# Reshaping a nanobody against a DUF2815 protein

The target is a DUF2815 domain-containing protein, and the binder is a 122-residue nanobody. All structures and changes in binding here are predictions, not measurements.

Target: MASNFASSKPVILKNIRLQWGDLFQAASGEINGKKTEPKFKAVGLFAPDSDAAAQAKAGLLEAATTLWGANAQNVLVNISANSKAVRNGNSKIDDSGAVRPEFKDMLFISCSNKQRPQIIAPKLLDGKYVTITEDGRGMVNGIDVTDRLGYVLKAPYRGCYVNLKVQFVAGKAFKASSGEMIPNQVYAKLEAVQFLRDGDPFGAGPTSAEGFGEEEVSQEAVDSASLF

Starting design: QVQLVESGGGSVQPGGSLRLSCVVSGYTFSELNMGWFRQVPGKGLEWVSGIDWSNGDTYYADSVKGRFTISQDNAKNTVYLQMNSLKPEDTAMYYCAANVFDLLTFRIYTYWGKGTQVTVSS

The two are predicted to dock like this:
């Protein structure tokens, strides 16, 4: 029997700028006056030539190829933007017609899950993952270990850098329980988020990090992310 | 090879109307953002209007809101700019541009037309 869905292997998207996160509380939207199912959500930004883009491309194609076989590329080129997890950031235009600065010439991923993703600190403590609470406490096996970390722990926030663990899921068109026809899609299931480092505020900073060298913080966080 | 061809420019008196067209050819993309820009001699390029091809959302500069309407015809791969109640300050070279995301290469490209002149004078 042919399946209506296919998934990629889990994919780690490294060094993603977190544009939005509903990571500790599931959120609903509304369509035609009806609330949608609550989901945990993240929107992440990354450059088209980044390692994250290469991994996202591979995972997206794996899911699509598993479901649609040799026809996968034809299906993908005809999937509408609103049915794809990865989109062109230049589509994010403000009222003045300018692309919103954080999206300009970037790709973004929208990912979600009904289940709460793991929210993980950048470093292990004694060989164990440290989970992060909404108020920025570090936990190991239900024990608050924040004061043992030796660095300032922060919960992921809008503008910080993270690693995202996602699974790409291809789905054939179907009729939803609402009666709505849902088109072919490839979405991303959010599995985990690892805090890496602080990021600049959204919008125009006064050149932000432009013209300055940057610290090599991302390599340390990348090494920590390999513990996924 | 992606090509953008503008047409529909010309001369018109104040209060008149023109419709610009931009035909896009030579692409196979699922995501396309189109815009109109204009340039008055001696000034920089000014964004006029934009449309997100994938969902049909439209956007306008304050200087043209209520007078200009952007629209699309997917069957003809054409974007239109209907310009009504034209003013002398609308005189400019009008360019269309396309910003595309190629899902097969994961690359973003920007393409520009060569422009069409609009002149509004008595």
């Amino acid at each position: 029997m042919a399946s209506n869905f296919a998934s990629s292997k889990p994919v780690i998207l490294k060094n993603i700028r977190l544009q939005w996160g509903d990571l500790f509380q599931a959120a609903s939207g509304e369509i035609n006056g009806k609330k949608t199912e609550p989901k945990f959500k993240a929107v992440g930004l990354f450059a088209p030539d980044s390692d994250a883009a290469a991994q996202a491309k591979a995972g997206l194609l794996e899911a699509a190829t598993t479901l649609w076989g040799a026809n996968a590329q034809n299906v993908l080129v005809n999937i509408s933007a609103n049915s794809k997890a990865v989109r062109n950031g230049n589509s994010k235009i403000d009222d003045s017609g300018a692309v919103r600065p954080e999206f300009k010439d970037m790709l973004f991923i929208s990912c979600s899950n009904k289940q709460r993703p793991q929210i993980i600190a950048p470093k292990l403590l004694d060989g164990k993952y440290v989970t992060i609470t909404e108020d920025g406490r570090g936990m190991v096996n239900g024990i608050d270990v924040t004061d043992r970390l030796g660095y300032v722990l922060k919960a992921p926030y809008r503008g910080c850098y993270v690693n995202l663990k996602v699974q790409f899921v291809a789905g054939k068109a179907f009729k939803a329980s609402s009666g709505e026809m849902i088109p072919n899609q490839v979405y991303a299931k959010l599995e985990a988020v690892q805090f890496l480092r602080d990021g600049d505020p959204f919008g125009a900073g006064p050149t932000s990090a432009e013209g300055f060298g940057e610290e090599e913080v991302s390599q340390e966080a990348v090494d920590s992310a390999s513990l996924f | 090879q992606v090509q953008l061809v503008e047409s529909g420019g010309g001369s018109v008196q104040p209060g008149g109307s023109l419709r610009l067209s931009c035909v896009v050819s030579g692409y196979t993309f699922s995501e396309l953002n189109m815009g109109w820009f204009r340039q008055v001699p001696g000034k920089g390029l000014e964004w006029v209007s934009g449309i997100d091809w994938s969902n049909g959302d439209t956007y306008y500069a304050d200087s043209v809101k209520g007078r200009f309407t952007i629209s699309q015809d997917n069957a003809k791969n054409t974007v239109y700019l209907q310009m009504n109640s034209l003013k002398p300050e609308d005189t400019a070279m009008y360019y269309c541009a396309a910003n595309v995301f190629d899902l097969l290469t994961f690359r973003i490209y920007t393409y520009w037309g060569k422009g069409t002149q609009v002149t509004v004078s008595s």

Numbering runs sequentially along each chain, without an antibody scheme. The nanobody's CDR3 loop sets Phe106 in a largely nonpolar patch between the target's Ala53–Lys57 helical stretch and its strand residues Val86 and Leu107. Nearby, binder Phe101 and Ile108 also meet target Leu107, and binder Asn99 hydrogen-bonds to target Asn88 and Asn90. In CDR1, Glu31 forms a salt bridge with target Lys84.

Every substitution is in the binder, and each design is compared with the parent sequence, the best so far.

## Tyr59→Asn and Phe106→Ile

Tyr59 rests on target Ile93, while Phe106 touches target Ala53, Ala56, Lys57, Val86 and Leu107. This pair is predicted to impair binding severely. No reliable pose emerges; losing either aromatic ring could be responsible.

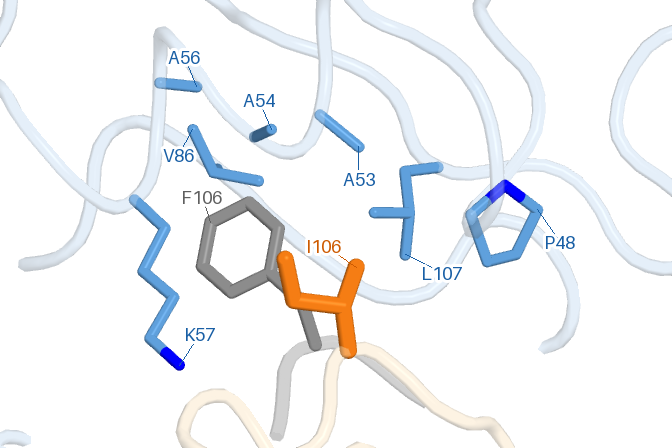
Phe106→Ile near target Ala53, Lys57 and Leu107, with the old side chain gray, the new one orange and target residues blue. Dashes in these pictures mark polar contacts in a single prediction; the description keeps to bonds found in a majority of the models.

## Phe106→Gln

Here only the ring in the nonpolar patch changes. Predicted affinity falls far below the parent sequence's, with no dependable pose. A polar amide is probably a poor replacement for a broad hydrophobic ring.

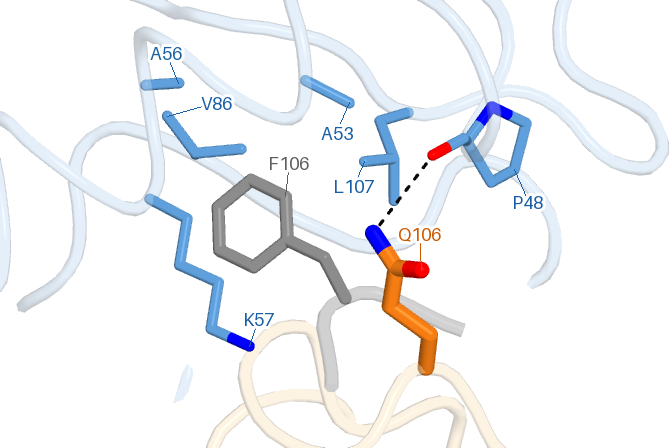
Phe106→Gln near target Ala56, Val86 and Leu107.

## Phe29→Tyr and Phe106→Tyr

Phe29, which grazes target Val77, and Phe106, in the patch, each gain a hydroxyl. Modelled engagement of the target wanes.

Tyr29 hydrogen-bonds to target Asn74, but Tyr106 loses target Ala56, and binder Ser30 and Glu31 lose hydrogen bonds. Those losses may outweigh the gains.

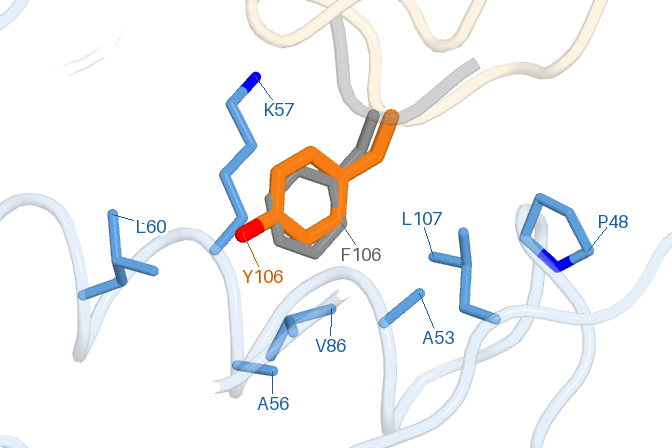
Phe106→Tyr near target Ala53, Ala56 and Leu60.

## Trp53→Pro and Thr105→Asp

Trp53 in CDR2 has no lasting target contact, and Thr105 only brushes target Lys57. Together, these substitutions strongly disfavor predicted binding. No trustworthy pose explains why, though proline could distort CDR2.

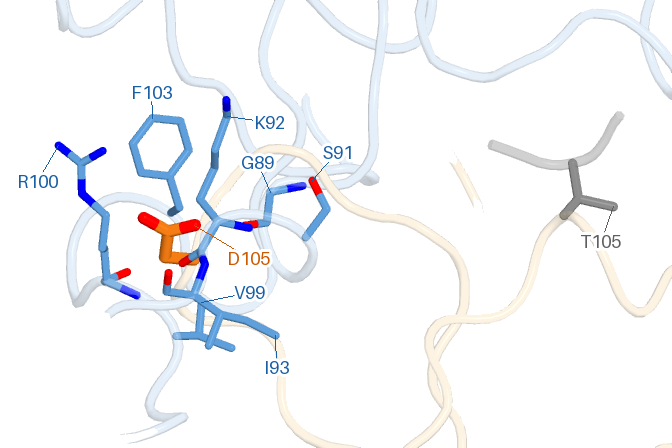
Thr105→Asp, overlaid on the earlier pose, with target Ser91, Lys92 and Ile93.

## Thr28→Val, Asn33→Leu and Phe106→Trp

Thr28 skims target Val77, Asn33 lies against target Ser91, and Phe106 occupies the patch. With these substitutions, binding is expected to strengthen, and this design becomes the parent sequence.

In a shifted pose, Trp106 additionally reaches target Leu60, Leu33 spans target Asn90 and Ser91, and Val28 has no stable contact. Fuller packing may explain the gain, but no substitution can be credited alone.

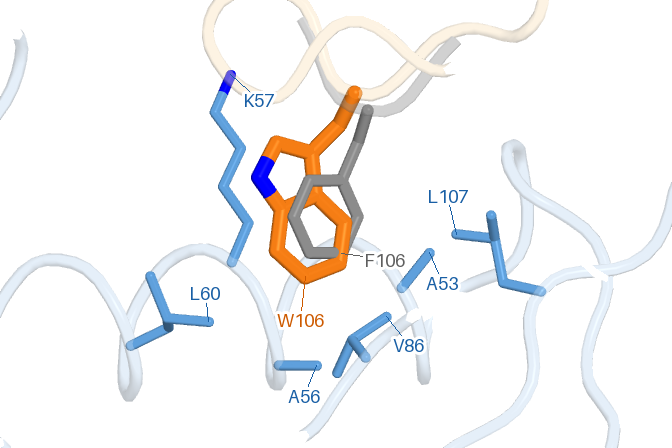
Phe106→Trp near target Ala56, Leu60 and Val86.

## Ala97→Leu and Phe101→Val

Ala97 has no consistent target contact, whereas Phe101 lies against target Asn88 and Leu107. The prediction is much weaker binding, without a reliable pose. Valine may be too short to replace the ring, or leucine may crowd the loop's base.

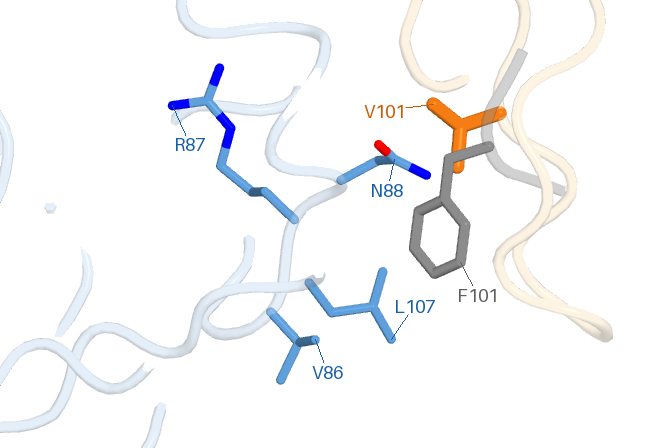
Phe101→Val near target Arg87, Asn88 and Leu107.

## Ile108→Tyr

Ile108 touches target Pro48, Asp105 and Leu107. This substitution is worth a look because it sharply impairs predicted binding.

Tyr108 adds hydrogen bonds to target Asn88 and the backbone of Gly89 and Met106. However, the pose shifts, and binder Trp106 loses target Ala56 and Leu60. The new bonds apparently fail to repay the disturbed packing.

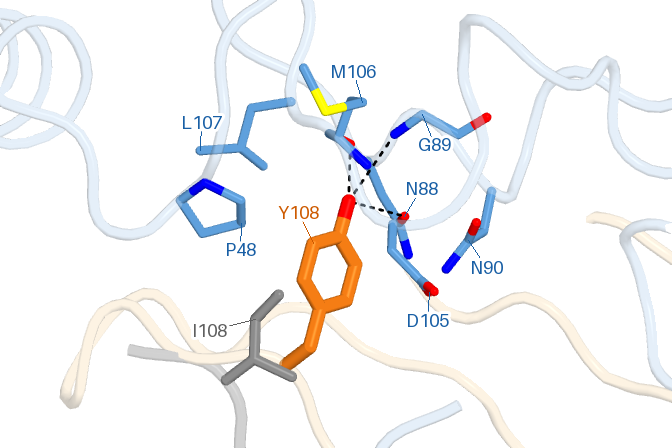
Ile108→Tyr near target Asn88, Gly89 and Met106.

## Ser30→Thr, Leu33→Asn and Leu103→Thr

Ser30 hydrogen-bonds to target Lys84 and the Ile79 backbone, Leu33 covers target Asn90 and Ser91, and Leu103 grazes target Leu76 and Lys84. Computed affinity drops steeply. No credible pose results; reverting Leu33 may cost packing, but either threonine could also contribute.

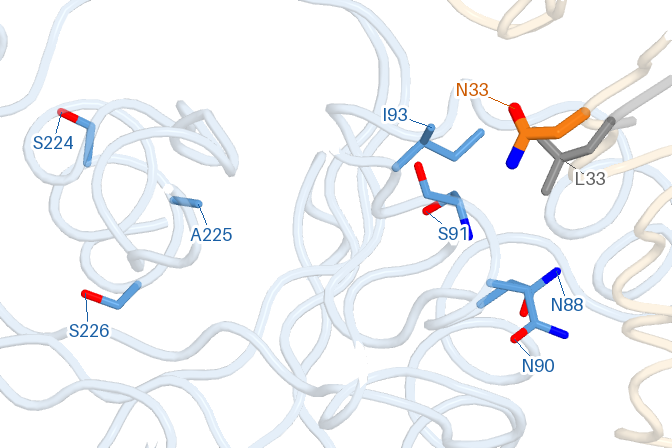
Leu33→Asn near target Asn90, Ser91 and Ile93.

## Tyr27→Arg

Tyr27 only just reaches target Val77. Predicted engagement stays about the same, and the parent sequence is kept. Arg27 finds no steady partner, suggesting a peripheral position, although binder Glu31 loses its salt bridge to target Lys84.

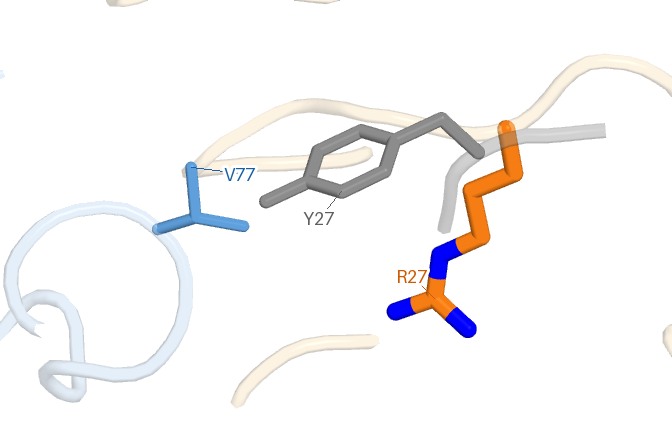
Tyr27→Arg near target Val77.

## Glu31→Asp and Trp106→Lys

Glu31 forms salt bridges with target Lys84 and Arg87, while Trp106 fills the patch. These interface substitutions heavily disfavor modelled binding, leaving no convincing pose. Lysine probably suits the nonpolar surface poorly, and the shorter aspartate may miss its partners.

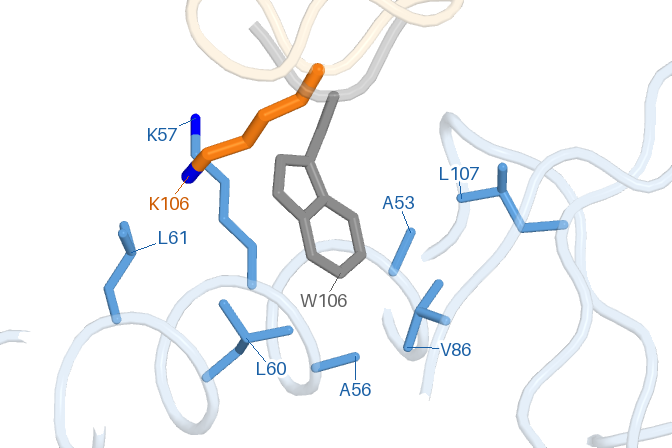
Trp106→Lys, overlaid on the earlier pose, with target Lys57, Leu60 and Val86.

## Trp106→Tyr and Tyr109→Thr

Trp106 reaches across the patch to target Leu60; Tyr109 has no persistent target contact. With both replaced, predicted binding strengthens, giving a new parent sequence.

The pose shifts, Tyr106 keeps the patch apart from Leu60, and binder Phe29 gains target Leu76. Thr109 makes no steady contact. Since Tyr106 also appeared in a weaker design, its value may depend on its surroundings, or Thr109 may help indirectly.

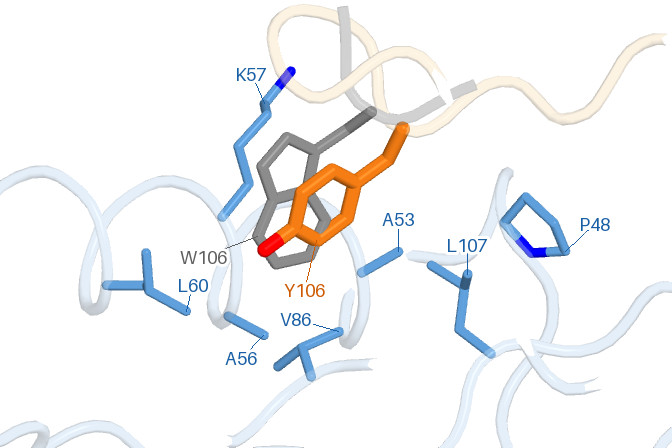
Trp106→Tyr near target Ala56, Leu60 and Leu107.

## Phe29→Trp, Leu104→Gln and Tyr106→Arg

Phe29 lies on the target helix at Gln73, Leu76 and Val77, Leu104's backbone hydrogen-bonds to target Lys57, and Tyr106 holds the patch. Computed binding is far weaker, and the pose is uncertain. Charge at position 106 is a plausible cause, though not an isolated one.

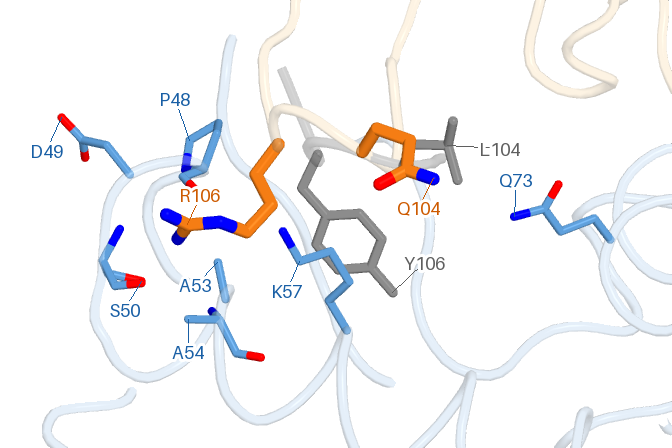
Tyr106→Arg and Leu104→Gln, overlaid on the earlier pose, with target Ala53, Lys57 and Gln73.

## Ser30→Asp, Ser54→Glu and Tyr59→His

Ser30 brushes target Val77, Ser54 meets target Ala81, and Tyr59 rests on target Ile93. This combination greatly impairs predicted binding.

Glu54 hydrogen-bonds to target Ser80 and the Ala81 backbone, and His59 keeps target Ile93. But Asp30 makes only glancing contact, and its neighbor Phe29 loses target Gln73 and Leu76. Disturbed CDR1 packing may be the cost.

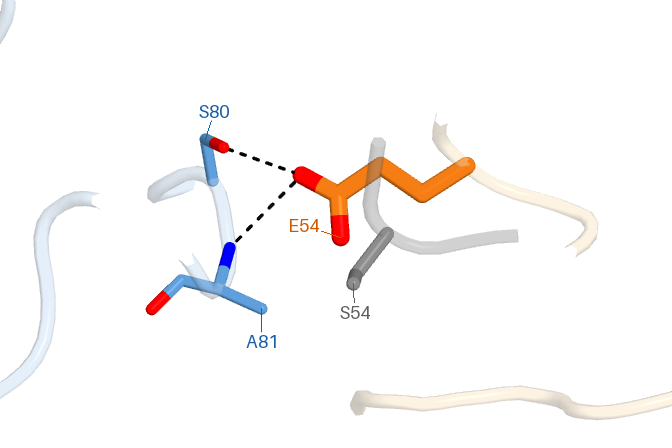
Ser54→Glu near target Ser80 and Ala81.

## Tyr59→His, Phe101→Ser and Tyr106→Glu

Tyr59 touches target Ile93, while Phe101 and Tyr106 share target Leu107. Predicted affinity decreases drastically, with no settled pose. Replacing both CDR3 rings with polar groups probably strips away the interface's hydrophobic center.

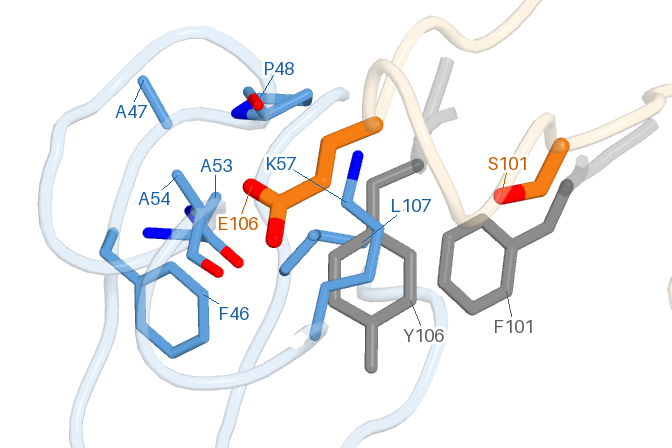
Tyr106→Glu and Phe101→Ser, overlaid on the earlier pose, with target Pro48, Ala53 and Leu107.

## Phe29→Met, Ser54→Val and Leu103→Asp

Phe29 covers target Gln73, Leu76 and Val77, Ser54 meets target Ala81, and Leu103 skims target Lys57. Modelled engagement wanes sharply.

Val54 keeps its contact and Asp103 forms a salt bridge with target Lys84. However, the pose shifts, Met29 merely grazes target Val77, and binder Leu104 loses its backbone hydrogen bond. The new bridge may draw CDR3 out of place.

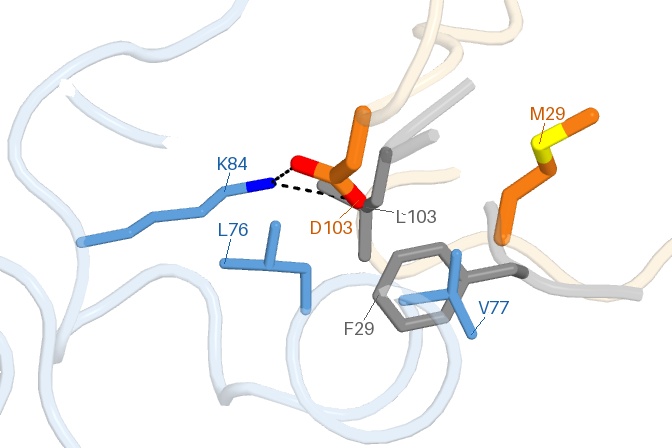
Phe29→Met and Leu103→Asp, with the old binder overlaid on the new pose, near target Leu76, Val77 and Lys84.

## Leu104→Gly

Leu104 holds target Lys57 through a backbone hydrogen bond. Removing its side chain favors predicted binding, and the substitution is kept. Gly104 preserves the bond, while binder Phe101 gains contact with target Arg87. Glycine's flexibility may let the loop settle more comfortably.

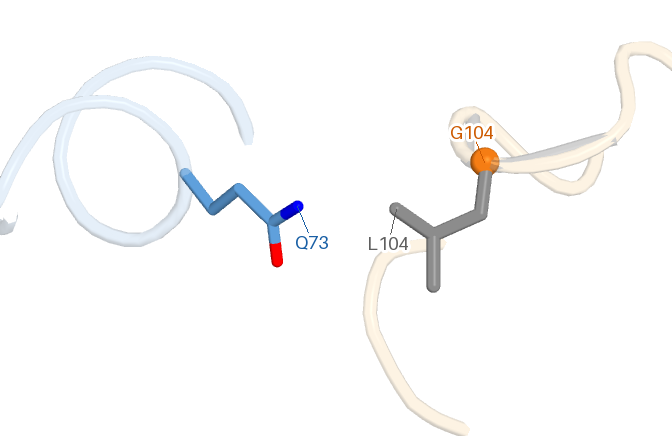
Leu104→Gly near target Gln73.

## What this target wants

The best design carries Thr28→Val, Asn33→Leu, Leu104→Gly, Phe106→Tyr and Tyr109→Thr. It is predicted to bind far better than the starting design, with a confidently modelled interface.

Final design: QVQLVESGGGSVQPGGSLRLSCVVSGYVFSELLMGWFRQVPGKGLEWVSGIDWSNGDTYYADSVKGRFTISQDNAKNTVYLQMNSLKPEDTAMYYCAANVFDLGTYRITTYWGKGTQVTVSS

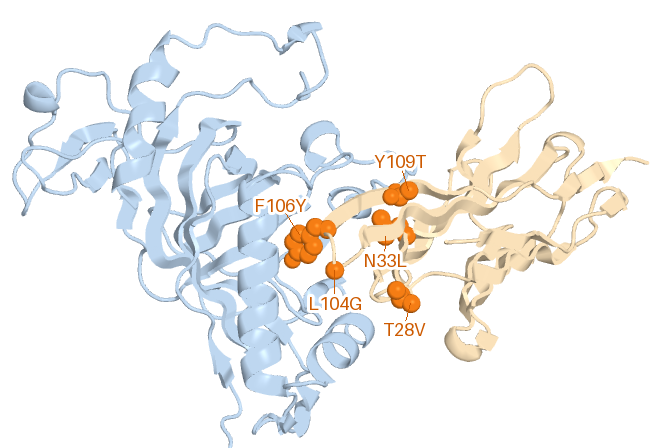
The final complex, with the target pale blue, the binder pale orange and side chains changed from the start as orange spheres.

The predictions favor an aromatic ring at binder position 106, against target Ala53, Ala56, Lys57, Val86 and Leu107, supported by binder Phe101 and Ile108. Position 104 contributes through its backbone, and glycine suits it. Around this center, the favored design places Phe29 on target Leu76 and Val77, and Leu33 on target Asn90 and Ser91. It also retains Glu31's salt bridge and Asn99's hydrogen bonds, though neither residue is varied alone.

The predictions disfavor designs with nonaromatic residues at 106, small ones at 101 or a bulky tyrosine at 108. They also warn against gaining hydrogen bonds or salt bridges at the expense of existing hydrophobic packing.